The target was a YaiI/YqxD family protein from Amphibacillus: MLIYVDGDACPVVNEVIETAAQFSLKVVIVKSYAHYSITAYPEHVKEVYLDRSREAVDYRILSLMDKGDIVVTQDYGLAALVLQKSGHAISPRGFQYNQDNIERLLASRHQSAQIRRQGGRTKGPKPFSNTDKTQLIMQFTKLIQSL

The starting binder was an antibody Fv: VH: QVQLQQSGADLVRPGASVKLSCTASGFTFTKSYIHWVKQRPEQGLEWIGRIDPRSGVTKYAPKFQDKATLTADTSSNTAYLQLSSLTSEDTAVYYCGRHPWFYSWGQGTTLTVSS VL: DIVMTQSQKLMSTSVGDRVSITCKASQIVYIRLAWYQQKPGQSPKPLIYLATVRQTGVPDRFTGSGSGTDFTLTINNVQSDDLADYFCLQYNMRTSTFGAGTKLELK

Predicted starting complex, target first:
């Protein structure tokens, strides 16, 4: 079982790395060369850079993962595809995606995009707080324990 | 069931070295860190460090960096704590344990350092 | 290093009382905090992890609370079997550190 993270977008990479370490699980950070970093990650972390600067991180994660793997993402589209591949998906705020909720979440995304095209407003995401990180730690730990 | 079986009590002289053992069963040894803890009555519990049995990678508390050496043997499912240059301050009970915390601890090994 | 401070070393209580044992971290640890119970001659017994989650088999009169730096173990309806040492542990991936412990005794 491996854990995949979008290194370009995920706001809780450190919390994922720390939680995975407690279970001796490896983390794969997938990112573009635009986000190259000399950051020294722990030995249970592997970085994967995109072959081309225009390849989507989402498609690379899907190509690398196997069934039973965990993906941390706030993208409902990626989460849906992970679930179809018999993987597990959890948001950076600790919300676990499943077959029961994923269709509703995709419909909500479509409706929000339609409202914005019509000049309406939708509520944007909140900045990440210590409470959000605490919620991720709790829910991600529980997800791992259930597997 | 998960078990961590530790070696028996040991009596050693100051200046010597000792190697304490912790044999695991009931879980995949290479998929869990093994932690070591020292307990003296007056000083409570002190975390010594941890080892990843798969890679052999270790992490130590600063106090133990030059005192303790953690190793693991995956063929015998056994973790080891070696303590060097023993003094009376090394007299304690030593525990091995599995993290995250909700796993069990070994029964403890009493080490006595006496002239 | 993260220092874990249990400000009370000794607490005296009576059967049926409510007791609160505190633990303060020198740096934020979010909810990576555990509580242990230890009786003489025994290994530490796990009570609480993730600051608030009871370990299997732990009675619900034991309640963990707090996050960040300030944490509390509350024992409701103290029983004679609850007289022991109690200590906290922070367990981030860099290092782990214990509090010095709080002894709970009957008075």
């Amino acid at each position: 079982m491996l854990i995949y993270v979008d290194g370009d977008a995920c706001p809780v990479v450190n919390e994922v790395i720390e939680t995975a370490a407690q279970f001796s699980l490896k983390v794969v950070i997938v990112k573009s060369y635009a986000h190259y970093s000399i950051t020294a990650y722990p030995e249970h972390v592997k970085e994967v850079y995109l072959d081309r600067s225009r390849e989507a991180v989402d498609y690379r994660i899907l190509s690398l993962m196997d069934k039973g793997d965990i993906v941390v993402t706030q993208d409902y589209g990626l989460a849906a595809l992970v679930l179809q591949k018999s993987g597990h998906a959890i948001s950076p705020r600790g919300f676990q995606y499943n077959q029961d909720n994923i269709e509703r979440l995709l419909a909500s995304r479509h409706q929000s995009a339609q409202i914005r095209r019509q000049g309406g407003r939708t509520k944007g995401p909140k900045p990440f707080s210590n409470t959000d990180k605490t919620q991720l730690i709790m829910q991600f730990t529980k997800l791992i324990q259930s597997l | 069931q998960v078990q961590l079986q530790q070696s028996g009590a040991d009596l050693v002289r100051p200046g010597a070295s000792v190697k304490l053992s912790c044999t695991a069963s009931g879980f995949t040894f290479t998929k869990s860190y093994i932690h070591w803890v020292k307990q003296r009555p007056e000083q409570g519990l002190e975390w010594i460090g941890r080892i990843d049995p798969r890679s052999g990678v270790t992490k130590y508390a600063p106090k133990f960096q030059d005192k303790a050496t953690l190793t693991a043997d995956t063929s015998s499912n056994t973790a080891y704590l070696q303590l060097s240059s023993l003094t009376s301050e090394d007299t304690a009970v030593y525990y091995c344990g599995r993290h995250p915390w909700f796993y069990s601890w070994g029964q403890g090994t009493t080490l006595t350092v006496s002239s | 290093d993260i220092v874990m401070t249990q400000s009370q070393k000794l607490m005296s209580t009576s059967v049926g009382d409510r007791v609160s044992i505190t633990c303060k971290a020198s740096q934020i640890v979010y909810i990576r905090l555990a509580w242990y119970q230890q009786k003489p001659g025994q290994s530490p017994k796990p009570l609480i992890y993730l600051a608030t989650v009871r370990q299997t088999g732990v009675p619900d009169r034991f309640t963990g609370s707090g996050s960040g730096t300030d944490f509390t173990l509350t024992i409701n309806n103290v029983q004679s079997d609850d007289l022991a040492d109690y200590f906290c542990l922070q367990y981030n991936m860099r290092t782990s550190t214990f509090g010095a412990g709080t002894k709970l005794e009957l008075k």

The site was largely helical. VL lay against two stretches of the target, E15 to Q22 and N130 to Q145, meeting both the acidic E18 and a hydrophobic patch around I137 and M138. VH covered target A21 to F23 and reached E43 in a nearby loop. Binder residues carry a VH or VL label here, and numbering is sequential along each chain. Every structure and outcome was computed, not measured in an assay.

The first mutant combined VL I31T+Y91A. VL I31 had rested against target T134, I137 and M138, while VL Y91 lay against Q22 and hydrogen-bonded to it through the backbone. Predicted affinity fell sharply, and the starting design remained the running best. The mutant could not be placed reliably on the target. Both substitutions removed nonpolar bulk, which probably cost packing, but their effects could not be separated.

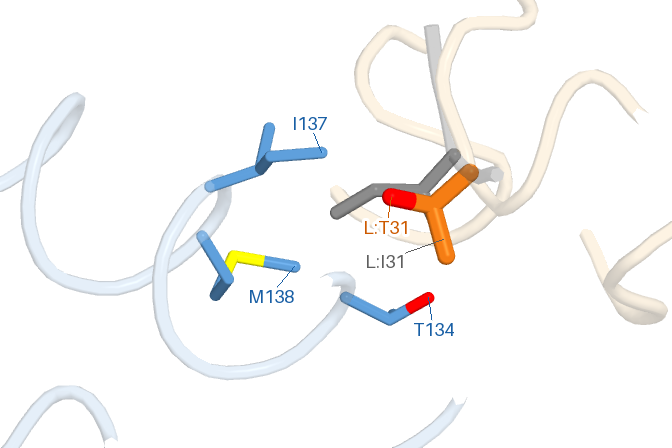
VL I31T overlaid on the earlier design's pose, with the old side chain in gray, the new one in orange and target T134, I137 and M138 in blue. In every panel, a dashed line is a polar contact in that particular model; only those that persist from model to model count as bonds in the text.

VL I31L+Y49W changed the same isoleucine along with a framework tyrosine that had touched target Q145 and hydrogen-bonded to it. This was a far poorer predicted binder, with no dependable binding geometry. Leucine keeps the hydrophobicity of isoleucine but branches differently, and tryptophan is larger than tyrosine and lacks its hydroxyl. Either change may have spoiled the fit.

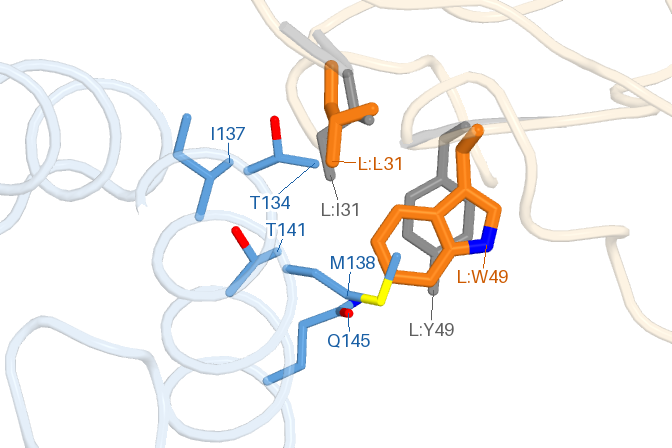
VL I31L+Y49W with target T134, I137, M138, T141 and Q145.

VL R32Y replaced an arginine with several roles: a salt bridge to target E18, hydrogen bonds to T19 and the E15 backbone, and packing against E18 and I137. The modelled interaction became much weaker, and no trustworthy pose emerged. Since the substitution came alone, the loss belonged to this position, plausibly because a neutral ring cannot pair with the charge of E18.

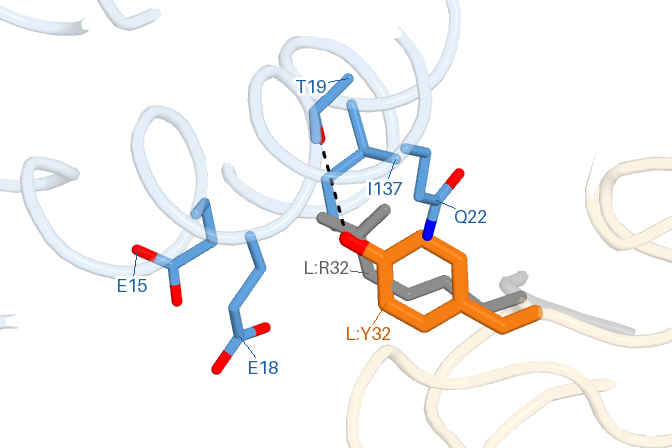
VL R32Y with target E15, E18, T19, Q22 and I137.

In VH K31H+V57K, the original lysine had only grazed target F23 and S24, and the valine had leaned on E43. The pair was predicted to impair binding severely and was dropped. A lysine near a glutamate might suggest a salt bridge, but without a reliable pose the contacts could neither confirm one nor explain the loss.

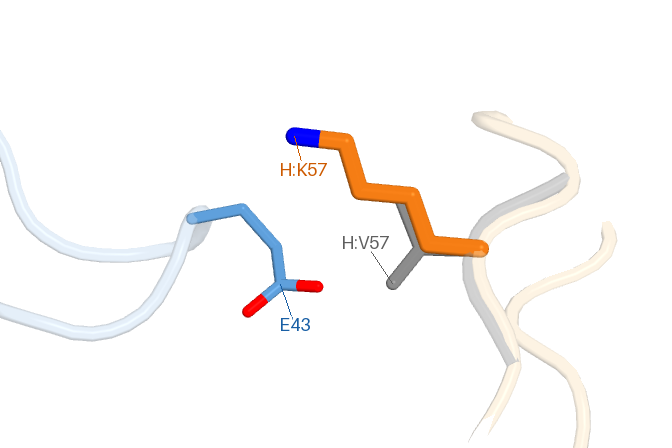
VH V57K overlaid on the earlier design's pose, beside target E43.

VH Y33V put a small branched side chain in place of a CDR-H1 ring that had sat against target A21. Predicted affinity rose, and this mutant became the running best. VH V33 touched target S24 instead, while VL M93 lost its packing against E18 and P42. The contacts alone did not explain the gain, although a smaller residue may have let VH settle more comfortably against the loop at S24.

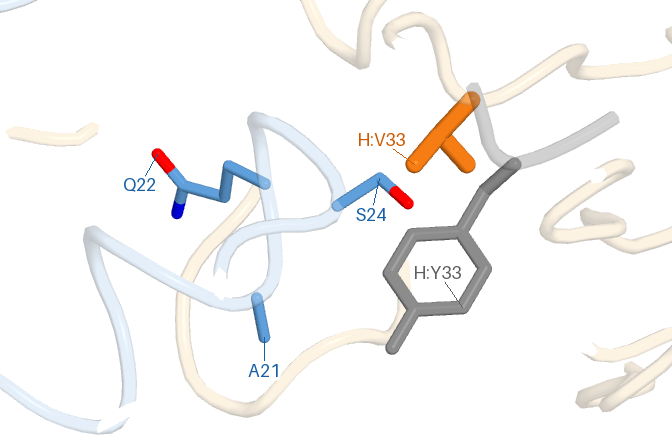
VH Y33V with target A21, Q22 and S24.

On that background came VL R32W+M93V. The arginine still engaged target E15, E18, T19 and I137, and the methionine made a backbone hydrogen bond to E18. The result was a much poorer predicted binder. VL W32 lay against E18 and I137 but made none of the arginine's polar bonds, VL V93 touched E18 and A21, and VL Y49 lost its packing with Q145. Trading polar bonds for nonpolar contact around a charged residue probably hurt, though neither substitution was tested alone.

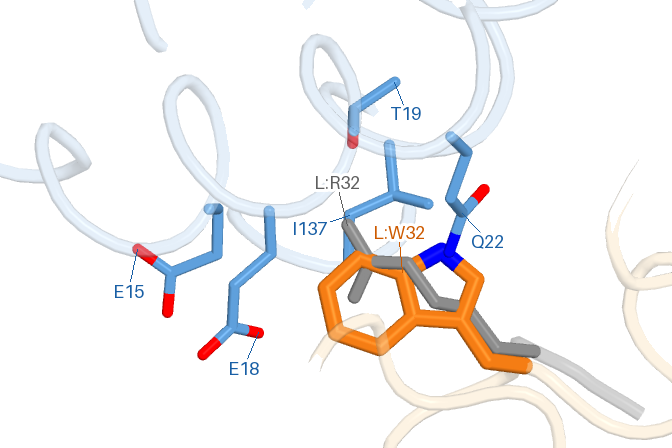
VL R32W with target E15, E18, T19, Q22 and I137.

VL R32Y was then tried in the presence of VH V33, again removing the arginine that bridged to target E18 and bonded to E15 and T19. Predicted affinity dropped steeply, and the binding pose was uncertain. The change in VH had apparently done little to reduce the dependence on that polar network.

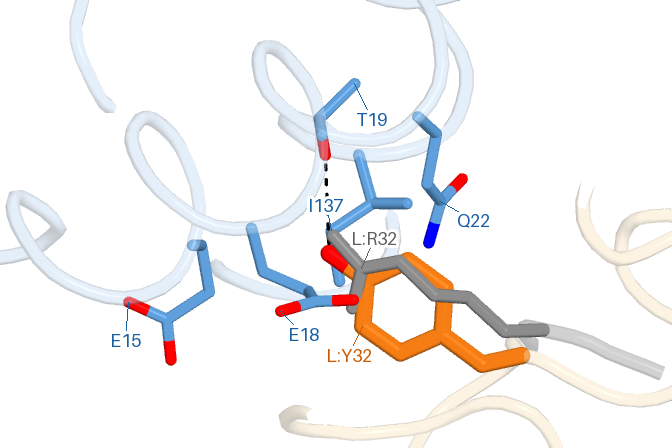
VL R32Y beside target E15, E18, T19, Q22 and I137.

VL R94F exchanged a different arginine, in CDR-L3, which had touched target A21 and formed a salt bridge with E43. The modelled interaction grew stronger, and the substitution joined VH Y33V in the running best. VL F94 nestled among target I17, E18, A21, P42 and H44. Its ring seemed to fill a partly hydrophobic niche between helix and loop. Burying such a surface can outweigh a salt bridge, especially one that competes with water.

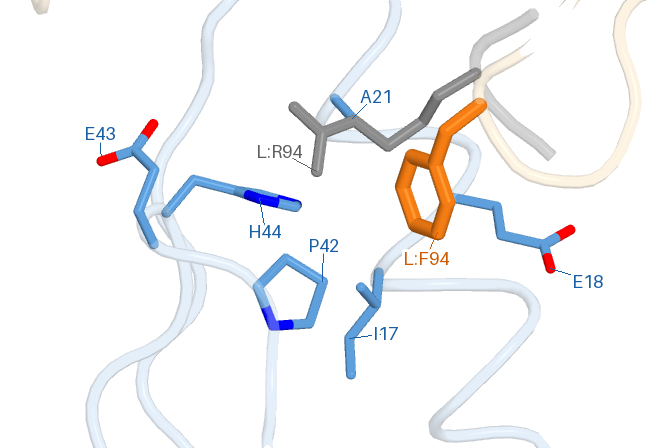
VL R94F with target I17, E18, A21, P42, E43 and H44.

The next mutant was VH T30I + VL R32F. The threonine had only brushed target S24, whereas the arginine held its bonds to E15, E18 and T19 and its contact with I137. Together the substitutions were predicted to impair binding greatly, and no credible pose was found. Phenylalanine offers neither a charge nor a hydrogen-bonding side chain, making it the likelier cause, although a contribution from VH T30I could not be excluded.

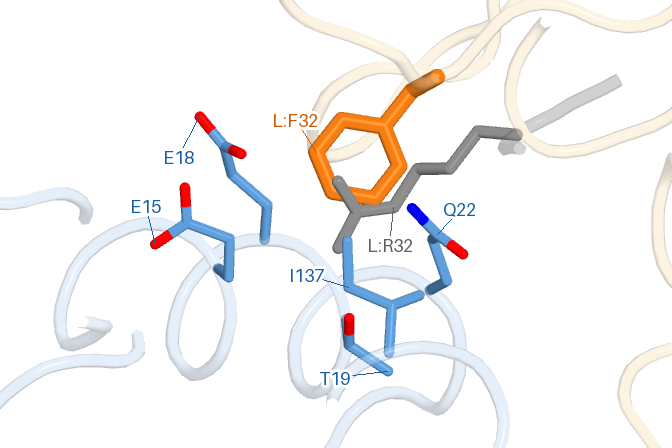
VL R32F with target E15, E18, T19, Q22 and I137.

VL N92K+M93G altered neighboring CDR-L3 residues, each in only marginal contact with target E18 in the running best. This mutant was a better predicted binder, and both substitutions were carried forward. VL K92 formed a salt bridge with E18, and the backbone of VL G93 hydrogen-bonded to the same residue. The lysine probably improved charge complementarity, while glycine may have freed the loop to present its backbone. The credit belonged to the pair.

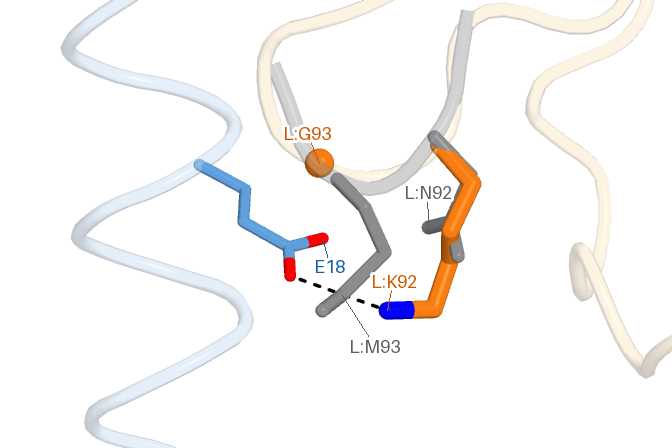
VL N92K+M93G with target E18.

VH S55N + VL R32Y followed, replacing a serine at the fringe of target E43 and the arginine that engaged E15, E18, T19 and I137. Predicted affinity fell, so the running best stood. VH N55 made no lasting contact. VL Y32 kept the hydrogen bonds to T19 and the E15 backbone and lay against E18, Q22 and I137, but lacked the salt bridge. Elsewhere, VH R50, K59 and W101 gained contacts with target Q22, E43 and T141 respectively, while VH V57 left E43, VL Y30 left N130 and VL Y49 lost its hydrogen bond to Q145. The gains apparently did not offset the losses.

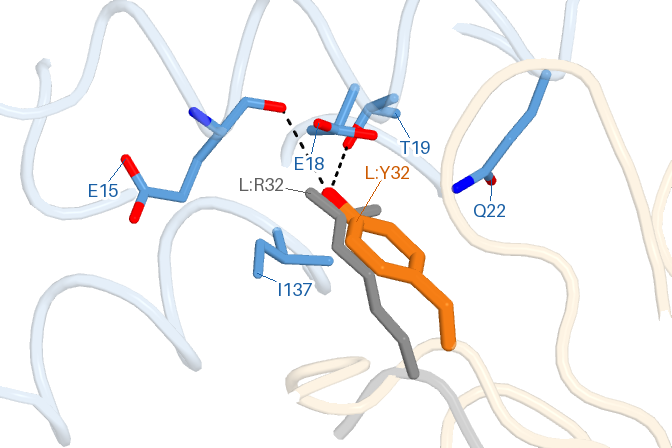
VL R32Y shown with target E15, E18, T19, Q22 and I137.

VL I28E introduced a negative charge at a CDR-L1 position that had scarcely reached target N130. Predicted affinity was essentially unchanged, and the substitution was not kept. The glutamate made the same glancing contact, suggesting that this position was too peripheral for the change in chemistry to matter much.

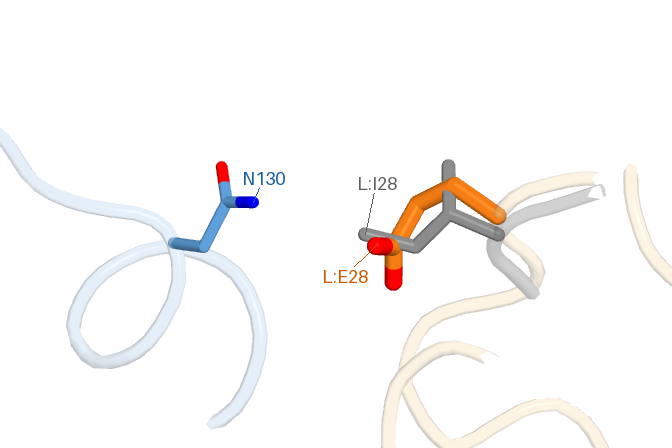
VL I28E with target N130.

VL R32Y was next made alone on the running best, where the arginine shared target E18 with VL K92 and still contacted E15, T19 and I137. The modelled interaction weakened, though less drastically than with this substitution on the earlier backgrounds. The tyrosine again preserved the hydrogen bonds and touched E18, Q22 and I137. VH V33, K59 and W101 gained contacts with target F23, E43 and T141 respectively, but VH V57 lost E43 and VL Y30 lost N130 and K133. VL K92 may have cushioned the missing charge without fully replacing the arginine.

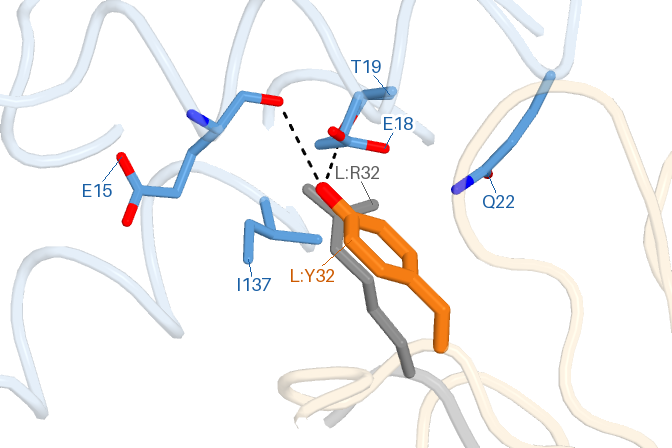
VL R32Y among target E15, E18, T19, Q22 and I137.

VH D52T changed a CDR-H2 aspartate that had rested against target S24 and hydrogen-bonded to it. The mutant was a poorer predicted binder and was set aside. VH T52 had no stable contact with the target, and VL F94 lost its contact with I17. Threonine can form hydrogen bonds, but it probably lacked the reach and geometry of the carboxylate here.

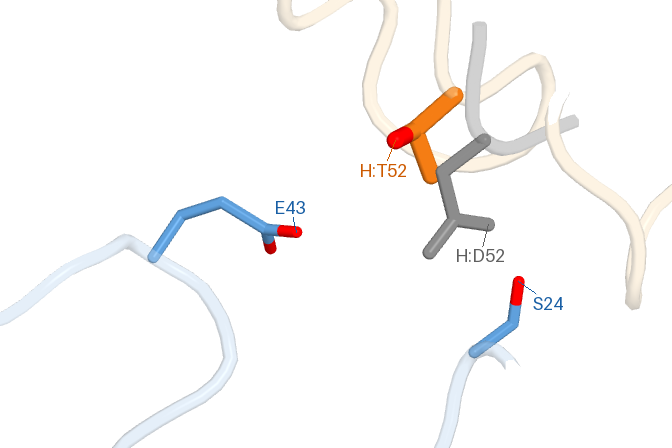
VH D52T with target S24 and E43.

The best design overall, a far better predicted binder than the start and one with a confidently modelled interface, carried VH Y33V and VL N92K+M93G+R94F: VH: QVQLQQSGADLVRPGASVKLSCTASGFTFTKSVIHWVKQRPEQGLEWIGRIDPRSGVTKYAPKFQDKATLTADTSSNTAYLQLSSLTSEDTAVYYCGRHPWFYSWGQGTTLTVSS VL: DIVMTQSQKLMSTSVGDRVSITCKASQIVYIRLAWYQQKPGQSPKPLIYLATVRQTGVPDRFTGSGSGTDFTLTINNVQSDDLADYFCLQYKGFTSTFGAGTKLELK

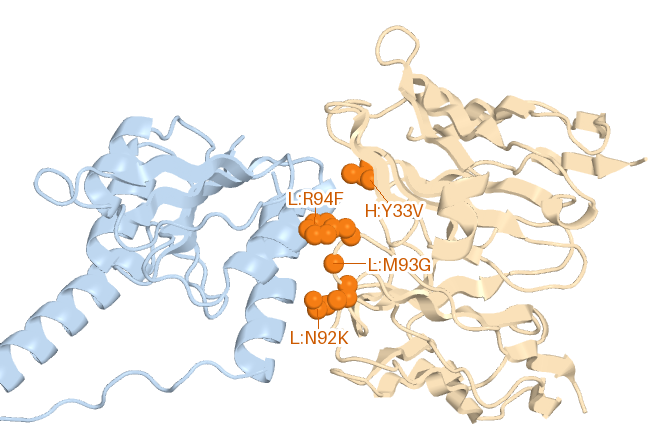
The whole final complex, with the target in pale blue, the binder in pale orange and the side chains that differ from the start as orange spheres.

Against this target, the predictions favored positive charge around E18. Arginine at VL 32 supplied it while also bonding to target E15 and T19, and lysine at VL 92 paired with glycine at VL 93 reinforced it. They also favored an aromatic ring at VL 94, among target I17, A21, P42 and H44, and a small valine at VH 33 and an aspartate at VH 52 facing S24. Along the target's N130 to Q145 helix, the best design retained nonpolar packing from VL Y30, I31, L50 and V53, with VL Y49 hydrogen-bonding to Q145.

The predictions argued against aromatic replacements at VL 32 and threonine at VH 52. The substitutions tried at VL 31, 49 and 91 and at VH 31 and 57 also looked risky, though they were tested only in pairs. Overall, the preferred binder met target E18 with positive side chains, S24 with a hydrogen-bond partner, and the hydrophobic patches with closely fitting nonpolar residues.